# Substitutions in a minibinder against a MoaD/ThiS family protein

Target, a MoaD/ThiS family protein from a Coxiellaceae bacterium: MGLIMEITFRFNLPLNQILKKDSYSLTLQPGSTLQNAIDKFINTLPDHLQTLFCQNDALIPSFLVYMVNQEKIHYPSEHQLKEHDLITVLSPMAGG

Starting binder, 92 residues: MSRREKKILEIFKEAEEKGKNPPEADKENILIVYMQLAGVYKQGVKSKEIAEQALKAIEAFRKHAPKVPEEIQKQFEELLEKYKEKLKELEQ

In silico complex, binder last:
Amino acid sequence: MGLIMEITFRFNLPLNQILKKDSYSLTLQPGSTLQNAIDKFINTLPDHLQTLFCQNDALIPSFLVYMVNQEKIHYPSEHQLKEHDLITVLSPMAGG
Amino acid sequence: MSRREKKILEIFKEAEEKGKNPPEADKENILIVYMQLAGVYKQGVKSKEIAEQALKAIEAFRKHAPKVPEEIQKQFEELLEKYKEKLKELEQ
């Protein structure tokens, strides 16, 4: 209880179709950041899907936008998560 | 051309090749290519070579459109028009 916290990812179209799931829950140590959660989730994926999240090197910034409880997070490594946080992963959409 | 732009071109060339190769033009790859095209567009396109290659990648996947949800099909067509418009701007 005080040694872990549970958070939930939510995926919208098209990510939910690629991942074949609408949500995914995982546990982290208290004090973990959004980046820690993202990294832990990435490690659950097959290699060919990991590049969807890790094509984010210094040359190409991430295509994905992360929301925590309706707040857009610009710096995942600086955002500390709380118990039961909902992380919504938004993909780019042409409609804008 | 910057290293970022060269990497984007490589990504879009690979996407075009996948669209031309039916075993690689499955639902998953269509969705991934859509995200890549939309993401690059949102971050900004300043090279007409990138816009041209994006259009080639989109065209290579158009015949596979029935494999994905209609919302994504519509978004692909919107993205096609957006890249066409961007190319015209860059050619001026």

The site on the target comprises a largely hydrophobic patch (L13, P14, L15, I18, L52) bordered by Q17 and H48, the segment from Q55 to L64, and the C-terminal tail from S91 onward. Binder helix 2 crosses the patch, helix 1 lies by target L59 and I60, and helix 4 meets the tail.

All structures and effects here come from computational prediction, not measurement. Substitutions are always in the binder, and each variant is compared with the template, the best design up to that point.

## 1. M35->I + G39->I

In helix 2, M35 rests against target P14, L15 and S91, while G39 only grazes target F63 and P92. When modeled, the pair appears to impair binding severely. I35 touches target P14 and I18, and I39 meets P92, but neighboring binder residues lose contacts. Branched side chains may fit poorly where a flexible methionine and a tiny glycine allowed close approach.

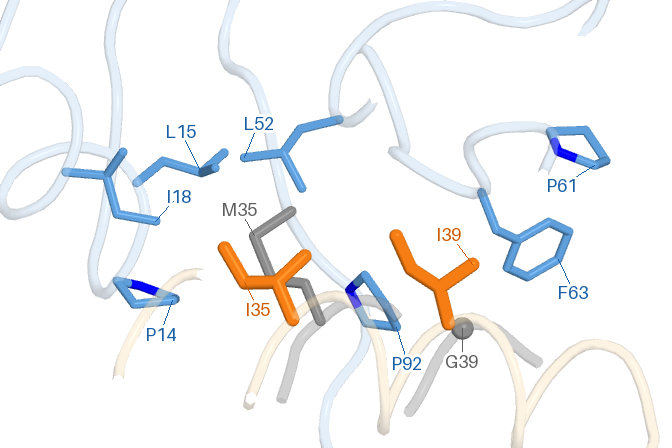
M35->I + G39->I near target P14, L15, I18, F63 and P92, with old side chains gray, new ones orange and target residues blue. Only one of the repeated predictions is pictured each time, with dashes for its possible hydrogen bonds; a bond that most other predictions lack is treated as absent in the text.

## 2. K7->R + V33->A

K7 in helix 1 lies against target I60, and V33 in helix 2 has no stable target contact. Applied to the template, these substitutions are predicted to favor binding. R7 keeps I60 and adds a salt bridge to target D57, while A33 stays off the interface. The new charge pair is the likelier cause, though it is not tested alone. This variant becomes the template.

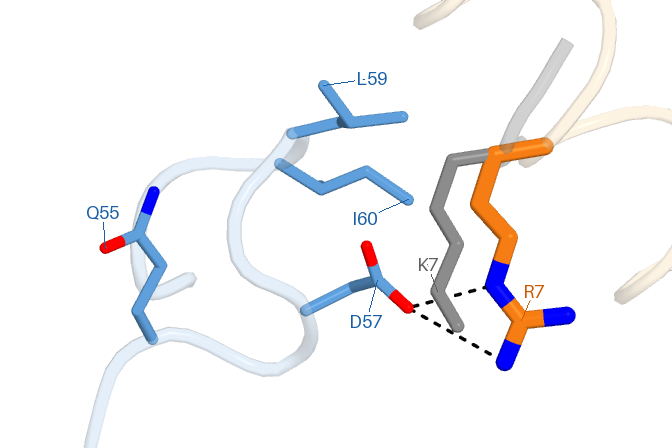
K7->R beside target Q55, D57, L59 and I60.

## 3. R4->N + E28->D + A38->G

R4 in helix 1 touches target L59. In helix 2, E28 hydrogen-bonds to target H48 and A38 sits against target P92. If all three are replaced, binding is expected to weaken greatly. N4 retains L59, D28 trades H48 for a salt bridge to target K20, and G38 hardly reaches the tail. Shorter side chains may cost reach, and glycine may also destabilize the helix.

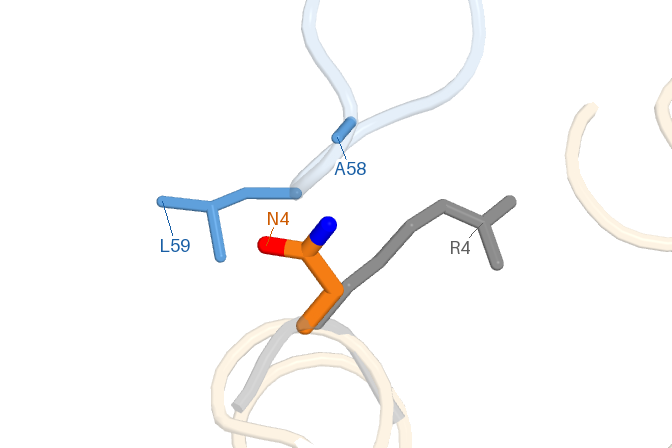
R4->N near target A58 and L59, with the old binder superimposed on the new pose.

## 4. L31->H + Y34->W + Q75->N

In helix 2, L31 contacts target P14, Q17 and I18, and Y34 contacts target M93 and the A94 backbone. Q75 in helix 4 touches target M93 and hydrogen-bonds to the backbone of A94 and G95. The modeled combination appears to impair binding strongly. H31 keeps the same partners and W34 lies against target P14 and M93, but neither W34 nor N75 bonds to the tail. Those lost bonds and a polar ring on the hydrophobic patch could each contribute.

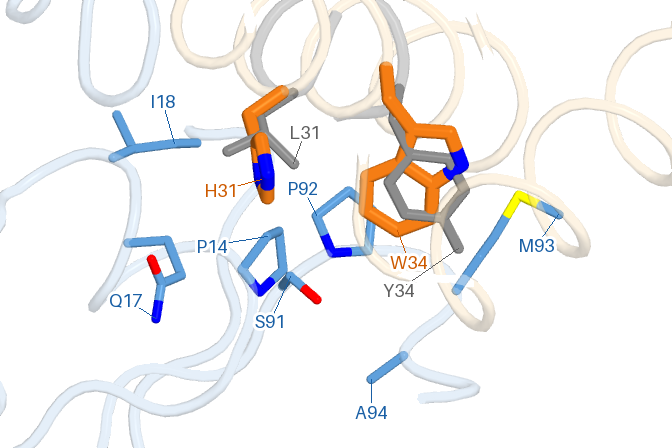
L31->H + Y34->W near target P14, Q17, I18, M93 and A94.

## 5. Q43->N

Q43 in helix 2 touches target P61 and F63 and hydrogen-bonds to the P61 backbone. Applied to the template, Q43->N is predicted to disfavor binding. N43 keeps only F63, and binder Q36 loses its own contact with that ring. One methylene shorter, the amide probably cannot reach the target backbone.

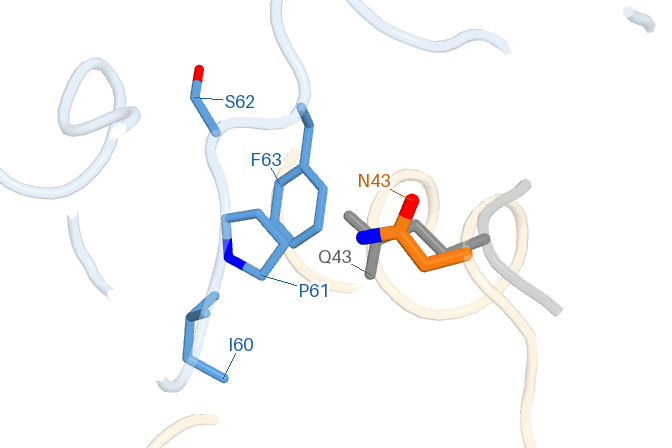
Q43->N beside target I60, P61, S62 and F63.

## 6. P23->E + Q75->E + E78->I

P23, in a loop, has no lasting target contact. In helix 4, Q75 bonds to the backbone of target A94 and G95, and E78 to that of G95. If these substitutions are introduced, binding is expected to improve. E75 preserves the glutamine's contacts, I78 exchanges a hydrogen bond for packing against A94 and G95, and E23 makes no steady contact. Nonpolar cover for the tail is a plausible benefit, though the effects cannot be separated. All three are carried forward.

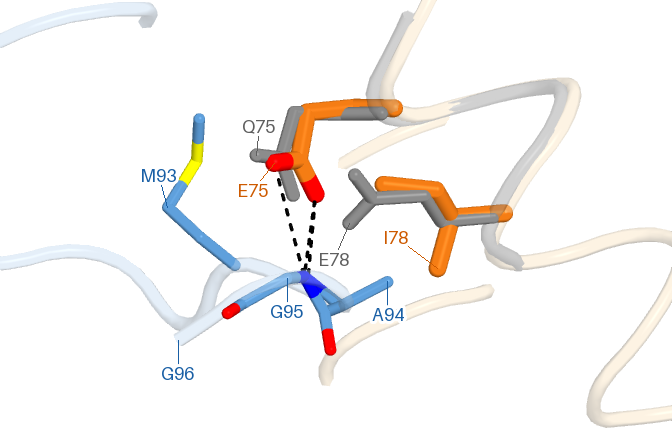
Q75->E + E78->I along target M93, A94, G95 and G96.

## 7. R4->L + E28->D

R4 now only brushes target L59, I60 and P61, and E28 bonds to target H48. In the model, this pair appears to impair binding. L4 touches target P61, D28 again turns to target K20, and binder R7 loses its salt bridge to target D57. The K20 pairing seemingly fails to make up for what is lost.

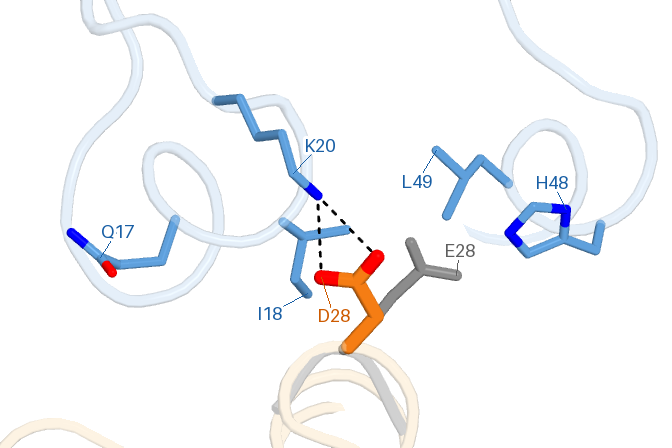
E28->D near target Q17, I18, K20, H48 and L49.

## 8. A33->V + Y34->F + A65->L

Y34 touches target M93 and bonds to the A94 backbone, whereas A33 and loop residue A65 lack stable target contacts. Applied together, the substitutions are predicted to be about binding-neutral, and the template is retained. F34 loses the hydrogen bond but lies against target P14 and M93, while V33 and L65 stay off the interface. The ring may matter more than its hydroxyl.

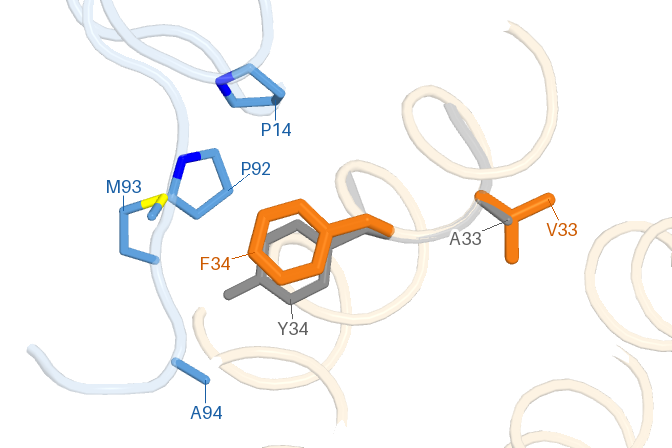
Y34->F + A33->V, with target P14, P92, M93 and A94.

## 9. I11->L

I11 in helix 1 makes marginal contact with target D57 and I60. If I11->L is introduced, predicted binding stays about the same, so the template is unchanged. L11 merely skims I60, suggesting that this peripheral position accepts either isomer.

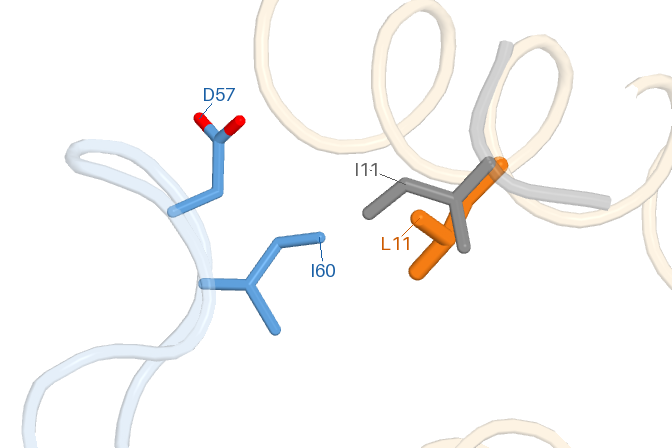
I11->L near target D57 and I60.

## 10. K27->Y + E71->R + E75->A

K27 in helix 2 hydrogen-bonds to target Q17. In helix 4, E71 touches target L13 and E75 holds the tail backbone. When modeled, the three changes appear to impair binding greatly. Y27 and R71 keep their partners, but A75 cannot form the tail hydrogen bonds, and binder K82 loses target A94. Release of the tail is the most apparent explanation.

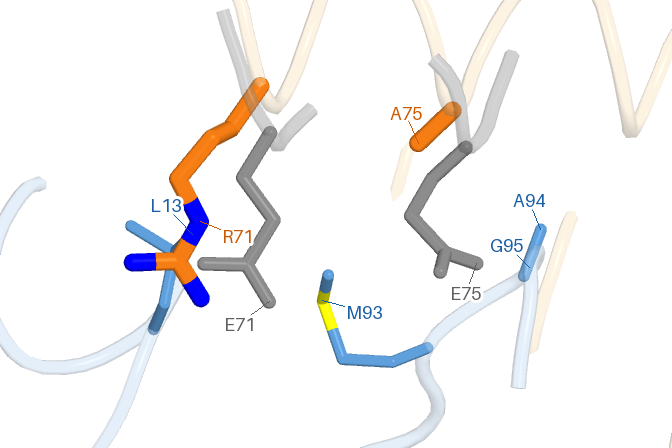
E75->A + E71->R near target L13, M93, A94 and G95.

## 11. E28->L + L79->R

E28 bonds to target H48, and L79 in helix 4 rests on target A94. Applied to the template, the pair is predicted to disfavor binding strongly. No reliable pose emerges, so new contacts cannot be assigned. Removing a polar partner for H48 and putting charge into a nonpolar contact are both possible causes.

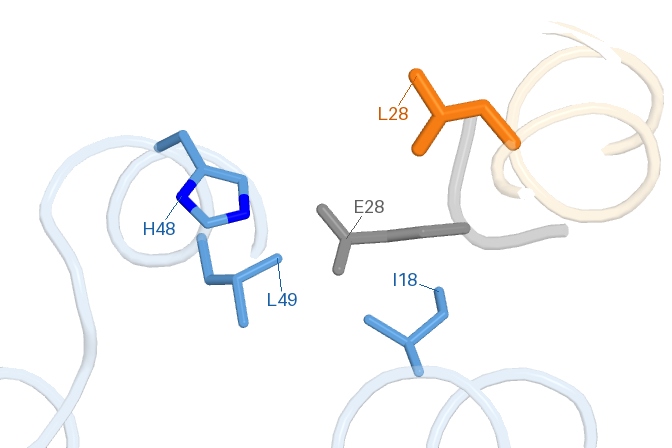
E28->L near target I18, H48 and L49, with the variant superimposed on the earlier design's pose.

## 12. L31->M + K82->A

L31 covers target P14, Q17 and I18, and K82 in helix 4 touches target A94. If both are replaced, binding is expected to weaken. M31 keeps the leucine's partners, while A82 no longer holds the tail. Either that loss or the greater flexibility of methionine could be responsible.

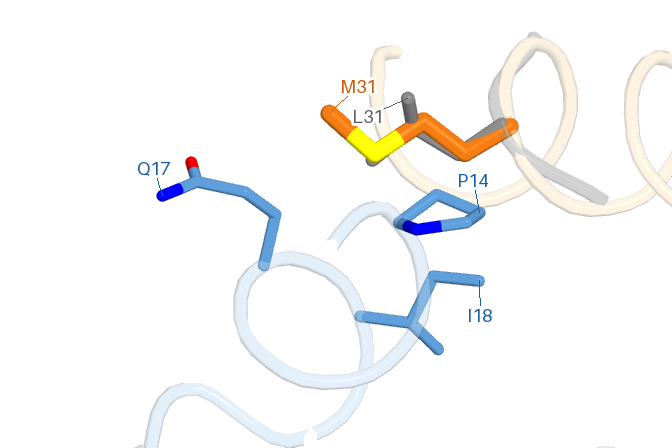
L31->M against target P14, Q17 and I18.

## 13. E16->I

E16 in helix 1 has no persistent target contact. The modeled substitution appears to enhance binding. I16 makes none either, but contacts along the helix rearrange: binder R3 takes over the target D57 salt bridge from R7, and binder I8 and I11 settle against target L59. The effect is presumably indirect, perhaps through the seating of helix 1. This variant becomes the template.

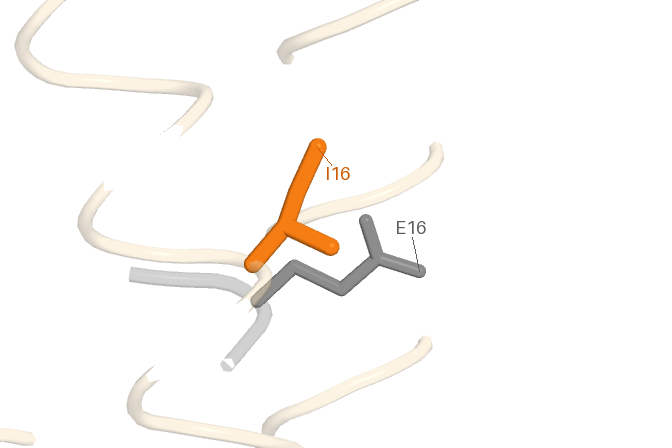
E16->I, with no target residue near enough to be drawn.

## 14. R3->Q + R7->I + E28->V

In helix 1, R3 forms a salt bridge with target D57, while R7 touches D57 and hydrogen-bonds to target Q55. E28 engages target H48. Applied to the template, this set is predicted to disfavor binding. Q3 and I7 lie against target L59, I7 also meets I60, and V28 makes only glancing contacts. The new packing probably does not repay the lost polar interactions.

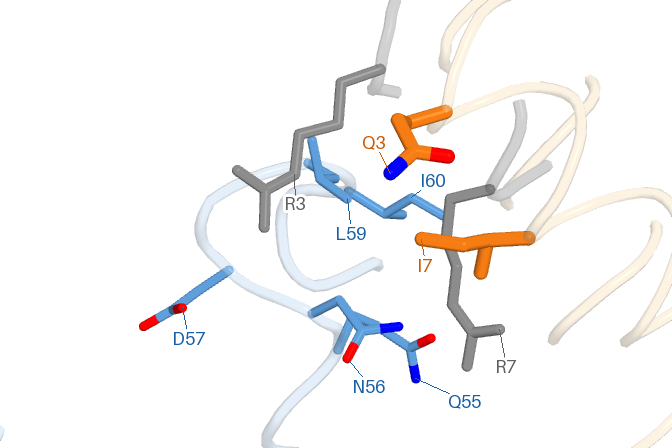
R7->I + R3->Q near target Q55, D57, L59 and I60.

## 15. K27->E + G39->S + Q43->N

K27 bonds to target Q17, G39 grazes target F63 and P92, and Q43 now bonds to the side chain and backbone of target S62 while touching F63. If all three are replaced, binding is expected to weaken sharply. The pose shifts, and each new side chain makes only faint contact. Q43->N is unfavorable alone, so the larger drop suggests an added cost at position 27 or 39.

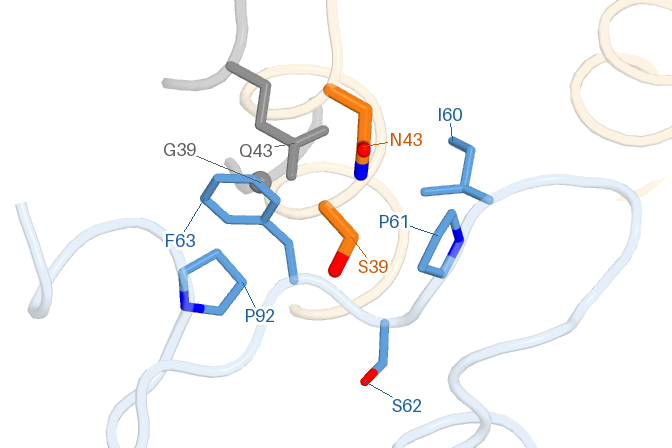
Q43->N + G39->S near target P61, S62, F63 and P92.

## 16. I32->L

I32 in helix 2 sits against target I18 and L52. In the model, I32->L appears to impair binding severely. L32 touches the same residues, so its partners do not explain the drop. However, helix 1 largely reverts to its contacts from before E16->I, hinting that side-chain shape here influences how the binder sits.

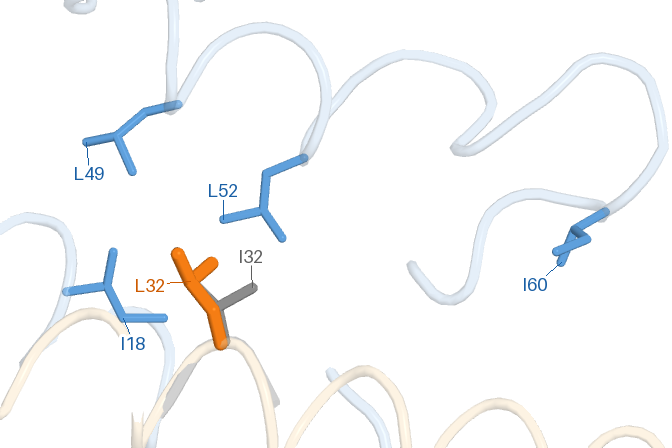
I32->L among target I18, L49, L52 and I60.

## 17. L31->K + E75->R + K82->R

L31 covers target P14, Q17 and I18, E75 bonds to the tail backbone, and K82 touches target A94. Applied to the template, these substitutions are predicted to disfavor binding greatly. The complex has no dependable pose. A charge on the hydrophobic patch is probably costly, and arginine cannot accept hydrogen bonds as glutamate does.

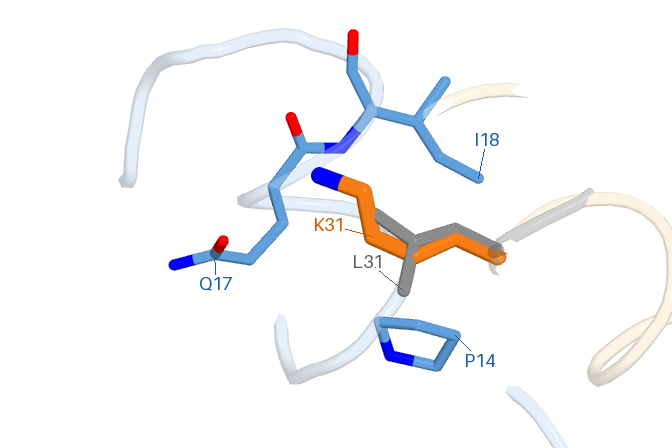
L31->K near target P14, Q17 and I18, with the variant overlaid on the earlier design's pose.

## 18. I32->W + Q43->R + E75->H

I32 contacts target I18 and L52, Q43 bonds to target S62, and E75 bonds to the tail. If this set is introduced, binding is expected to weaken greatly. W32 leaves target I18 and hydrogen-bonds to T51 and the H48 backbone, R43 bonds to the target P61 backbone instead of S62, and H75 retains only target M93. The new bonds seem unable to offset the altered central fit and looser tail.

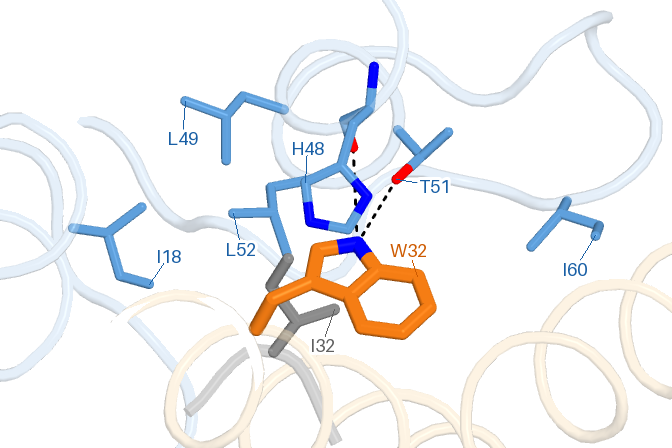
I32->W near target I18, H48, T51 and L52.

## Final design

The best design is variant 13, which carries K7->R + E16->I + P23->E + V33->A + Q75->E + E78->I. Its interface is modeled with confidence, and it is predicted to bind far better than the starting binder.

Final sequence: MSRREKRILEIFKEAIEKGKNPEEADKENILIAYMQLAGVYKQGVKSKEIAEQALKAIEAFRKHAPKVPEEIQKEFEILLEKYKEKLKELEQ

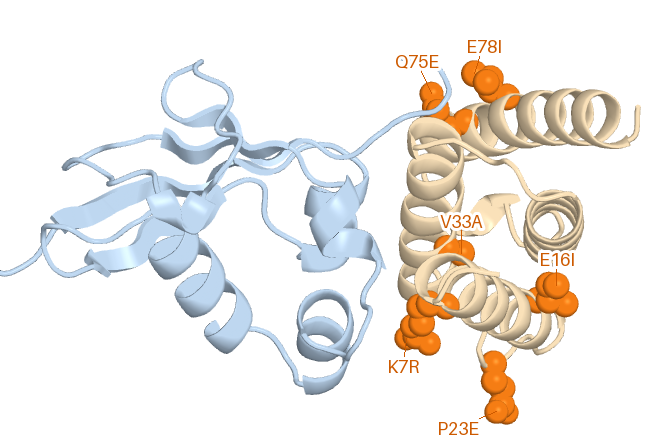
The final complex, with the target pale blue, the binder pale orange and side chains that differ from the start as orange spheres.

## What the predictions favor

At the center, the predictions favor aliphatic binder residues L31, I32 and M35 over the target patch around P14 and I18. Shape matters, since even leucine at 32 is strongly disfavored. Variants with histidine or lysine at 31, or with G39 enlarged, also fare poorly, although each carries other changes.

Along the target's tail, they favor glutamate or glutamine at binder position 75 to bond with the A94 and G95 backbone, flanked by packing from I78, L79 and K82. Tyrosine or phenylalanine at binder position 34 suits target M93.

At the rim, they favor long polar side chains: binder R3 and R7 toward target D57 and Q55, K27 toward target Q17, E28 toward target H48, and Q43 toward target S62. Binder I8 and I11 cover target L59, apparently helped by isoleucine at 16, away from the interface. The changes to avoid are shortening the side chains at 28, 43 and 75, trading these polar contacts for hydrophobic ones, and placing charge on the central patch.